The target is a CARD domain-containing protein from Percomorphaceae, possibly a single domain of it: MSIFLCSFIRLQFIGRVSEPVLNKLLDKLLEKHIINDQEMESVRSQQSKADKAQEVIDTVRRKGSIASSLLIATLCEEDPCLFTELNLR

The starting binder was a 122-residue nanobody: DVQLVESGGGSVQAGGSLRLSCAASGRTDDIELEAWFRQAPGKEREFVVAIFPHVGIPSYADSVKGRFTISVDNAKDTVYLQMNSLKPEDTAVYYCAALGDVFGESSEFDYWGLGTQVTVSS

Here is the predicted structure of the unmutated complex.
Amino acid sequence: MSIFLCSFIRLQFIGRVSEPVLNKLLDKLLEKHIINDQEMESVRSQQSKADKAQEVIDTVRRKGSIASSLLIATLCEEDPCLFTELNLR
Amino acid sequence: DVQLVESGGGSVQAGGSLRLSCAASGRTDDIELEAWFRQAPGKEREFVVAIFPHVGIPSYADSVKGRFTISVDNAKDTVYLQMNSLKPEDTAVYYCAALGDVFGESSEFDYWGLGTQVTVSS
Repeated sequence: MSIFLCSFIRLQFIGRVSEPVLNKLLDKLLEKHIINDQEMESVRSQQSKADKAQEVIDTVRRKGSIASSLLIATLCEEDPCLFTELNLR
Repeated sequence: DVQLVESGGGSVQAGGSLRLSCAASGRTDDIELEAWFRQAPGKEREFVVAIFPHVGIPSYADSVKGRFTISVDNAKDTVYLQMNSLKPEDTAVYYCAALGDVFGESSEFDYWGLGTQVTVSS
């Protein structure tokens, strides 16, 4: 299947991240100054886990490639199983 | 824009080793993911391995785990693929690819090299 790589990573994150892991990611991103308090509140204002996960991704994407890479690194620290299950096939 | 140039391909006997290189130039800080794909004659292109170069985290296809190792030299903007214990089934053209937005909605890698031939004889 010539499946779209970036769609896989985005979709797997949104669909599989747990809310506890998402909250830890947010705390770490704020601590590292990758996001600010307003961006944190925008994420927390979303009603579903999927919408929160989407908002985290899109907030980080708007900040550039280094920020996106730091999210990846933070995810690997907090949920190594989720990250090793990404299938790039 | 980013340009990718592969090198290191060649012919080897089964059980042998090769090391491929993918040198990137241009706006290389924007690269979030680099990958190797391969395509054998008459087959669809298949994923081999990827790495997130800013953070050094790899992901391997099951068919190459334990035999292939990817690494990054960020000072040279170069990714290496060490291929050990090669099998005739590894015969293919190997392509380096790069993606600038891993969380985007893009459906394909943004940049591709021209490929390098790997031939493994019995």

The site was mostly helical, taking in target residues Cys6 to Arg10, a stretch from Ile57 to Cys76, and Phe83, with loops near both ends of the chain at its margins. All three binder CDRs touched it. Numbering is sequential along each chain and follows no antibody scheme. All structures and changes in binding were computed, and none was checked by measurement.

## Variant 1: G104L

Bearing G104L in CDR3, the binder was predicted to bind less strongly than the starting design. Gly104 had lightly brushed target Cys6, Ser7, Arg10 and Arg61, and with leucine the binder could not be placed reliably. The loop may have needed glycine's small size or backbone freedom.

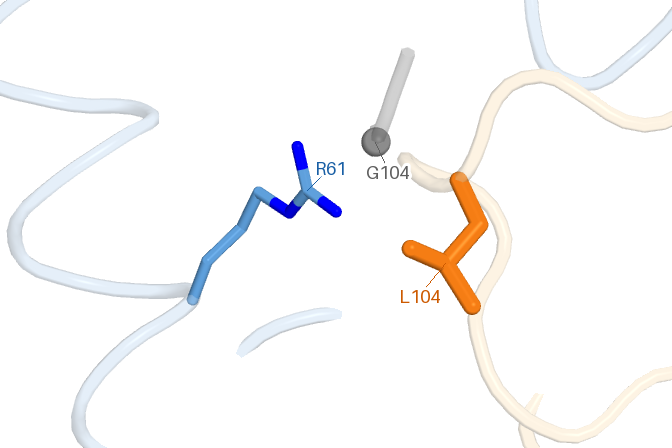
G104L beside target Arg61, with the old side chain in gray, the new one in orange and target residues in blue. These views use one predicted model apiece and draw its polar contacts as dashes; the text follows the consensus of the predictions, so the two can differ.

## Variant 2: S107P

S107P in CDR3, compared with the starting design, was predicted to roughly preserve affinity, and was not kept. Ser107 had rested against target Phe4, whereas proline only grazed Ile3 through Ser7. Binder Leu33 also lost its contact with target Leu5, so these contacts seemed dispensable.

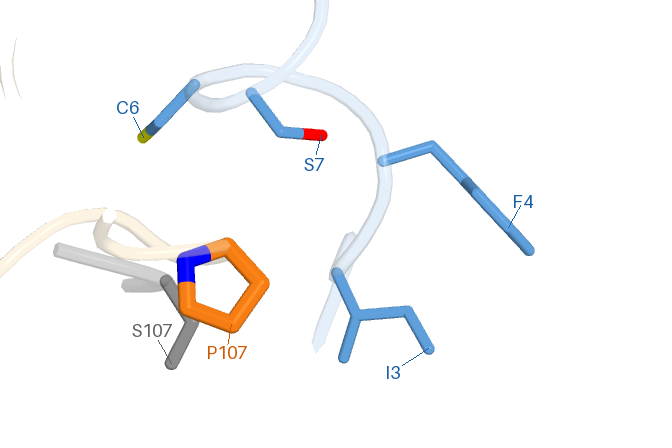
S107P with target Ile3, Phe4, Cys6 and Ser7.

## Variant 3: E32S, D101M, V102W

When E32S, D101M and V102W were made together, predicted binding fell sharply, and no dependable complex emerged. Binder Glu32 had hydrogen-bonded to target Ser65, Asp101 had formed a salt bridge with target Arg61, and Val102 had lain near target Cys6 and Ile9. Methionine cannot supply that charge pairing, but any of the mutations could have contributed.

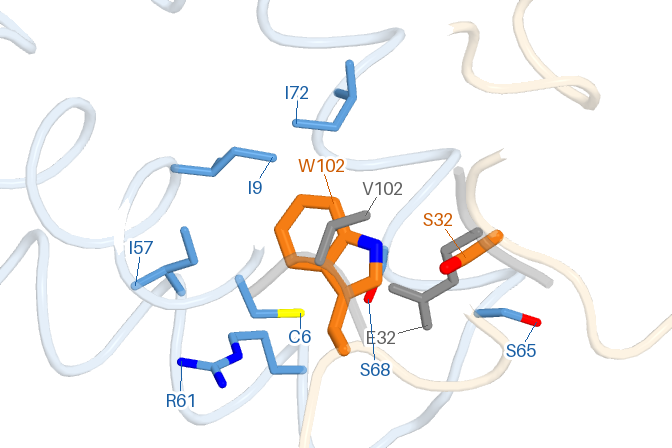
V102W and E32S with target residues including Cys6, Ile9, Arg61 and Ser65.

## Variant 4: E32L

E32L in CDR1 amounted to a downgrade in predicted binding. Leucine lay against target Ser68 and Ser69 but gave up glutamate's hydrogen bond to Ser65. Binder His54 lost contact with target Ile66 and Ser69, although binder Val55 gained target Ile72. A hydrocarbon side chain probably suited this serine-rich patch less well.

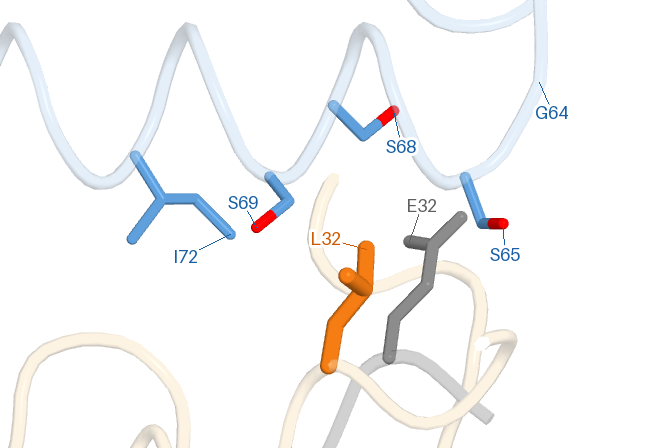
E32L with target Gly64, Ser65, Ser68, Ser69 and Ile72.

## Variant 5: L33Y

Variant L33Y had higher predicted affinity than the starting design and became the best design so far. In CDR1, Leu33 had packed against target Leu5. Tyrosine only skimmed target Asn87, and binder Phe109 came away from Leu5 too. These contacts did not explain the gain.

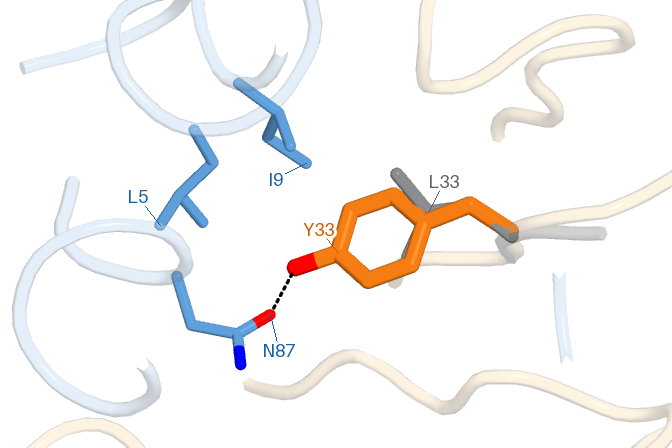
L33Y with target Leu5, Ile9 and Asn87.

## Variant 6: S107P

Carrying S107P on top of L33Y, the modelled complex appeared less stable than the best design so far. Serine and proline both made only glancing contact around target Cys6, while binder framework residue Phe47 lost its packing against target Arg89. Since S107P had earlier been neutral, its effect seemed to depend on the surrounding sequence.

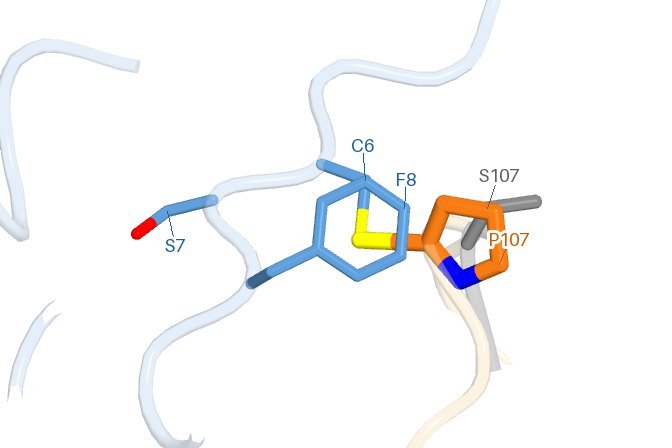
S107P with target Cys6, Ser7 and Phe8.

## Variant 7: F52Y, E105H, S107P

Bearing F52Y, E105H and S107P, the binder was predicted to bind more strongly, and all three joined L33Y in the best design so far. In CDR2, Tyr52 kept phenylalanine's packing against target Ile72, Phe83 and Asn87 and added a hydrogen bond to Asn87. In CDR3, Glu105 had scarcely reached target Ser7 and Arg10, whereas histidine lay against Arg10 and hydrogen-bonded to it.

Binder Pro107 touched the target only lightly, and binder Val102 settled against target Ile9. The new hydrogen bonds were a plausible source of the gain, but neither F52Y nor E105H was tried alone.

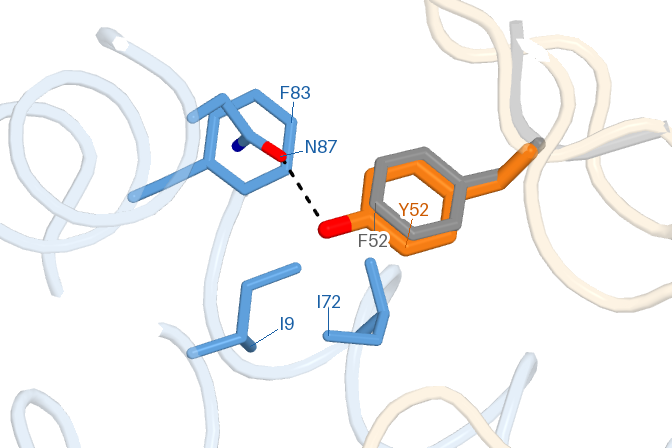
F52Y with target Ile9, Ile72, Phe83 and Asn87.

## Variant 8: F103Y

F103Y, compared with the best design so far, was predicted to reduce affinity greatly. In CDR3, Phe103 had sat among target Ile9, Ile57, Arg61, Ser68, Leu71 and Ile72, with a backbone hydrogen bond to Arg10. The tyrosine variant had no trustworthy placement, suggesting that this largely hydrophobic pocket lacked room or a partner for a hydroxyl.

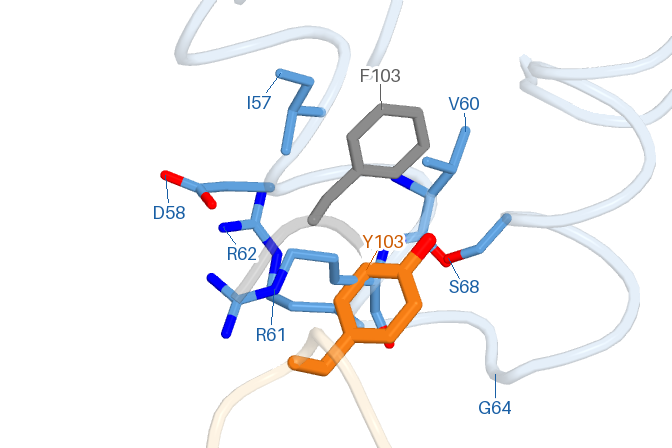
F103Y laid onto the earlier design's pose, with target residues including Ile57, Val60, Arg61 and Ser68.

## Variant 9: D30N, Y33F, Y52K

When D30N, Y33F and Y52K were introduced, predicted binding dropped steeply and the binder's position became uncertain. Binder Asp30 had only grazed target Ser65, as Tyr33 had target Ile9 and Asn87. Y52K was the likeliest cause, though it was not isolated, because it put a charge where a ring had covered target Ile72 and Phe83.

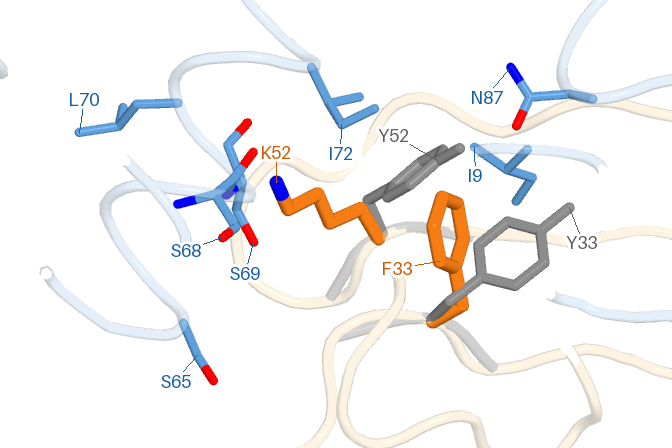
Y52K and Y33F laid onto the earlier design's pose, with target residues including Ile9, Ile72 and Asn87.

## Variant 10: D101G

D101G was a large downgrade in predicted binding and left no convincing complex. Glycine removed the carboxylate that had paired with target Arg61. This pointed to the salt bridge as an important contact, although glycine may also have loosened CDR3.

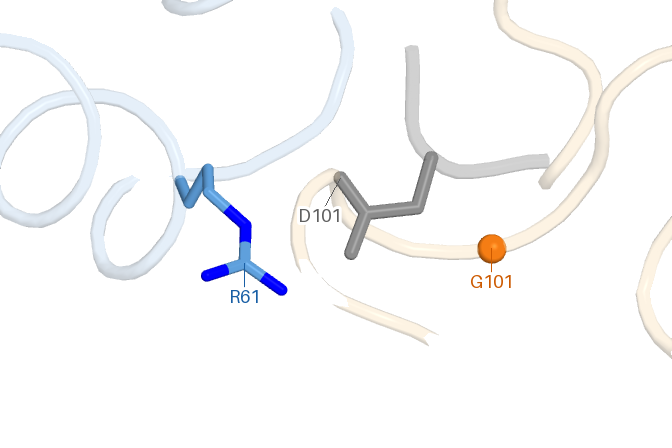
D101G laid onto the earlier design's pose, with target Arg61.

## Variant 11: H54K, G104D, S106T

The variant with H54K, G104D and S106T had much lower predicted affinity and no reliable binding geometry. Binder His54 had rested on target Ser65, Ile66 and Ser69, and binder Ser106 had shared a backbone hydrogen bond with target Ser7. Replacing binder Gly104 had already been unfavorable once, but the three effects could not be separated.

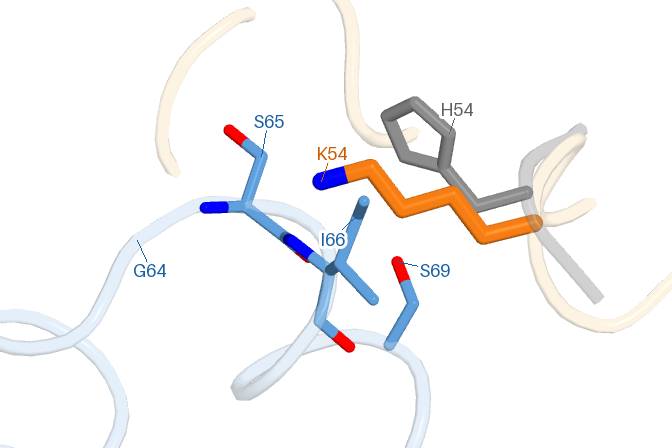
H54K laid onto the earlier design's pose, with target Gly64, Ser65, Ile66 and Ser69.

## Variant 12: E32Q, L99F, F103G

Carrying E32Q, L99F and F103G, the modelled complex appeared far less stable, and its arrangement was unresolved. The mutations neutralized the partner of target Ser65, enlarged the side chain against target Cys6 and took the ring out of the hydrophobic pocket. The emptied pocket was a reasonable suspect, though the other changes may have added to the loss.

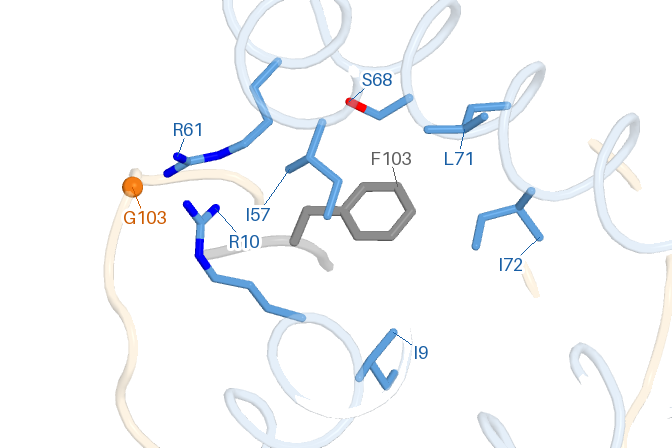
F103G laid onto the earlier design's pose, with target residues including Ile9, Ile57, Leu71 and Ile72.

## Variant 13: F103T

Bearing F103T alone, the binder was predicted to bind far less strongly and could not be positioned with confidence. Threonine is short and partly polar, and probably could not span the pocket from target Ile9 to Ile57 and Leu71 as phenylalanine had.

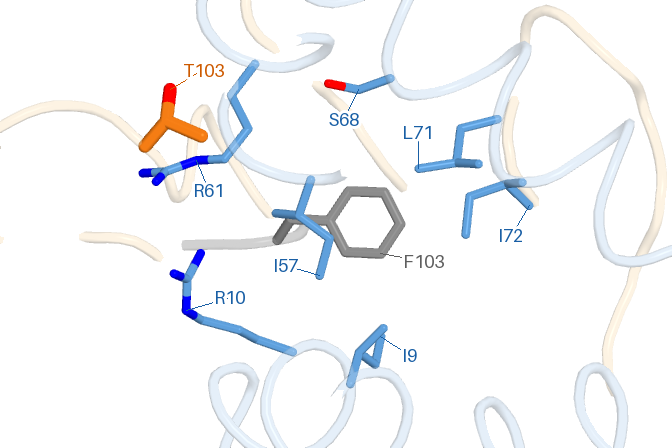
F103T laid onto the earlier design's pose, with target residues including Ile9, Ile57, Arg61 and Leu71.

## Variant 14: G100S

G100S in CDR3, compared with the best design so far, was predicted to leave affinity about the same, and was not kept. Both residues only brushed target Ser65. Binder His105 lost its hydrogen bond to target Arg10, which suggested that this bond was not essential.

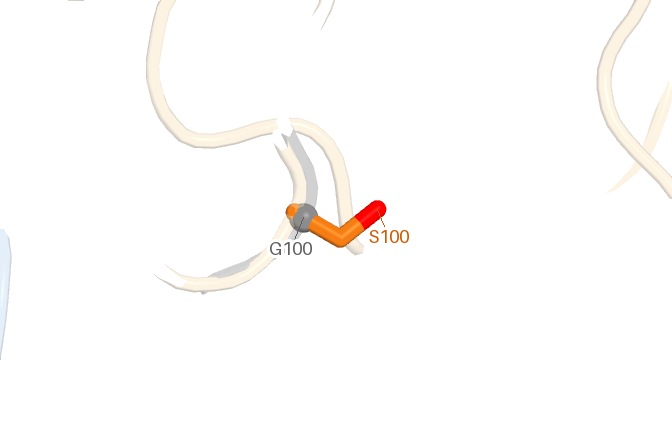
G100S, with no target residue close enough to be drawn.

## Variant 15: E32K

When E32K was made, predicted binding went down sharply, with no well-defined complex. Lysine reversed the charge and could not accept a hydrogen bond from target Ser65 as glutamate could. Together with E32L, this suggested a preference for an acceptor or a negative charge here.

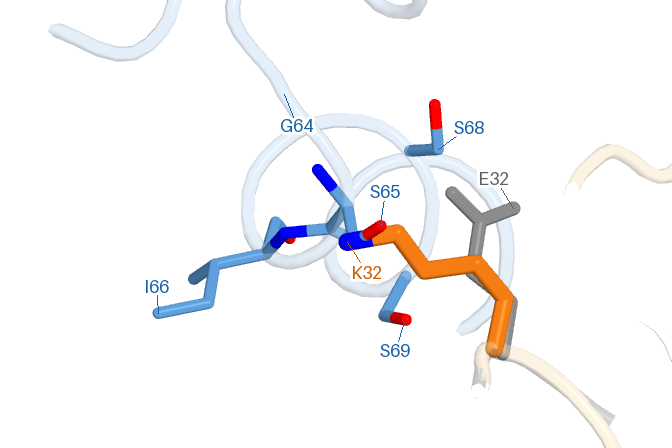
E32K laid onto the earlier design's pose, with target residues including Ser65, Ser68 and Ser69.

## Variant 16: Y33L

Y33L, a return to the starting residue, was an upgrade in predicted binding and was carried forward. Tyrosine had skimmed target Ile9 and Asn87, whereas leucine made no consistent contact, and binder Phe103 lost its packing against target Ser68. The contacts again offered no explanation. The preference at position 33 had apparently reversed once F52Y, E105H and S107P were present.

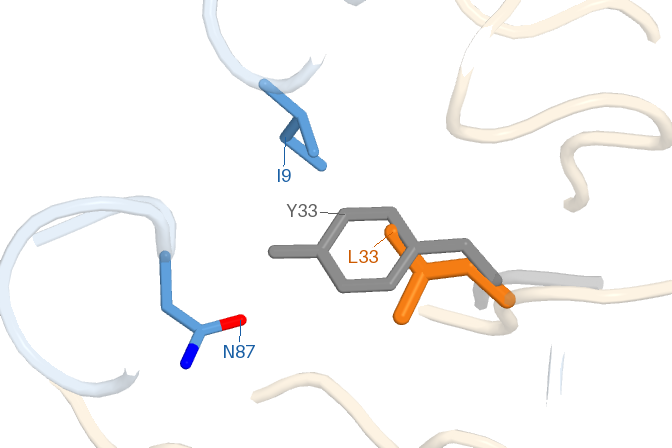
Y33L with target Ile9 and Asn87.

## Variant 17: D29E, D101R, V102W

The variant with D29E, D101R and V102W had far lower predicted affinity and no credible placement. Binder Asp29 had only grazed target Ser65. D101R replaced the partner of target Arg61 with a like charge, and V102W added bulk near target Ile9 and Ile72. Repulsion and crowding were both plausible, and neither was isolated.

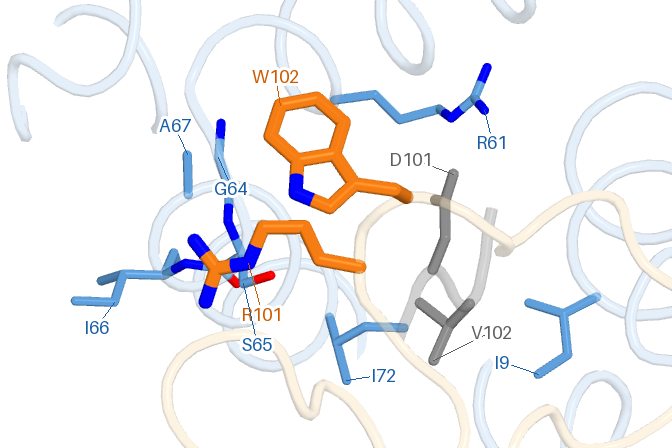
V102W and D101R laid onto the earlier design's pose, with target residues including Ile9, Arg61 and Ile72.

## Variant 18: F103V

Carrying F103V, the modelled complex appeared much less stable than the best design so far and had no dependable geometry. Valine is hydrophobic but lacks the ring's reach toward target Ile57, Leu71 and Ile72. The pocket therefore seemed to select for size and shape as well as nonpolar character.

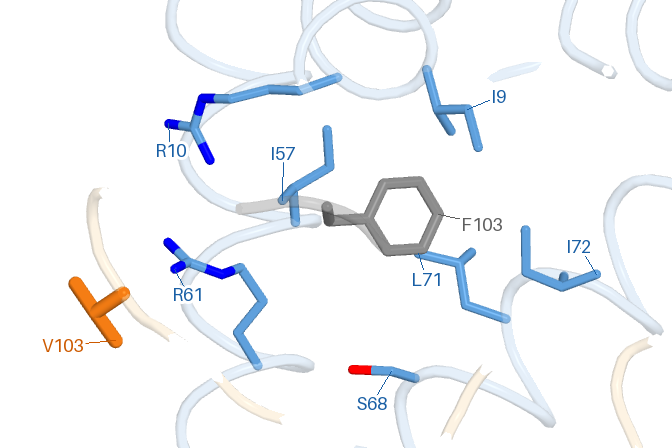
F103V laid onto the earlier design's pose, with target residues including Ile9, Ile57, Leu71 and Ile72.

## The final design and what the target wants

The best design overall was variant 16, which differed from the start by F52Y, E105H and S107P: DVQLVESGGGSVQAGGSLRLSCAASGRTDDIELEAWFRQAPGKEREFVVAIYPHVGIPSYADSVKGRFTISVDNAKDTVYLQMNSLKPEDTAVYYCAALGDVFGHSPEFDYWGLGTQVTVSS

It was predicted to bind far better than the starting design, and its interface was modelled with confidence.

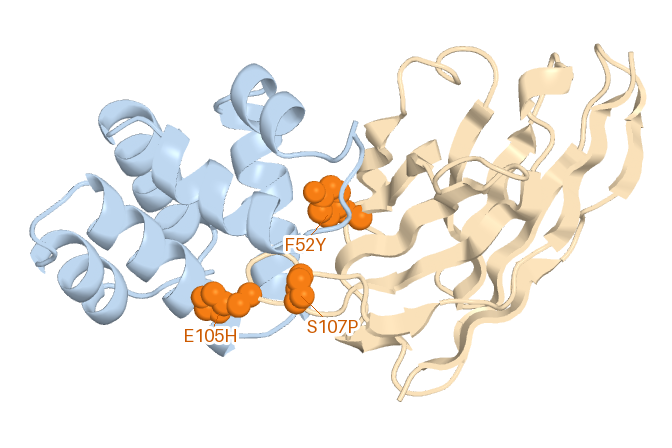
The whole final complex, with the target in pale blue, the binder in pale orange and the side chains that differ from the start as orange spheres.

The predictions favored a binder anchored by CDR3, with phenylalanine at 103 in the target's hydrophobic pocket, aspartate at 101 opposite target Arg61 and glycine at 104. In CDR1 they favored glutamate at 32, hydrogen-bonded to target Ser65. Binder Tyr52, His105 and Pro107 were supported only as a set. In the final model, Tyr52 covered target Ile72, Phe83 and Asn87, His105 met target Arg10, and the backbone of binder Ser106 and Pro107 paired with that of target Leu5 to Ser7.

The predictions disfavored shrinking binder Phe103 or adding a hydroxyl to it, removing the acid at 32 or 101, and adding bulk at 104. Tryptophan at 102 and lysine at 52 or 54 appeared only in unfavorable combinations, so the case against them was weaker. Binder position 100 tolerated serine, while choices at 33 and 107 depended on the rest of the sequence and would merit rechecking after other mutations.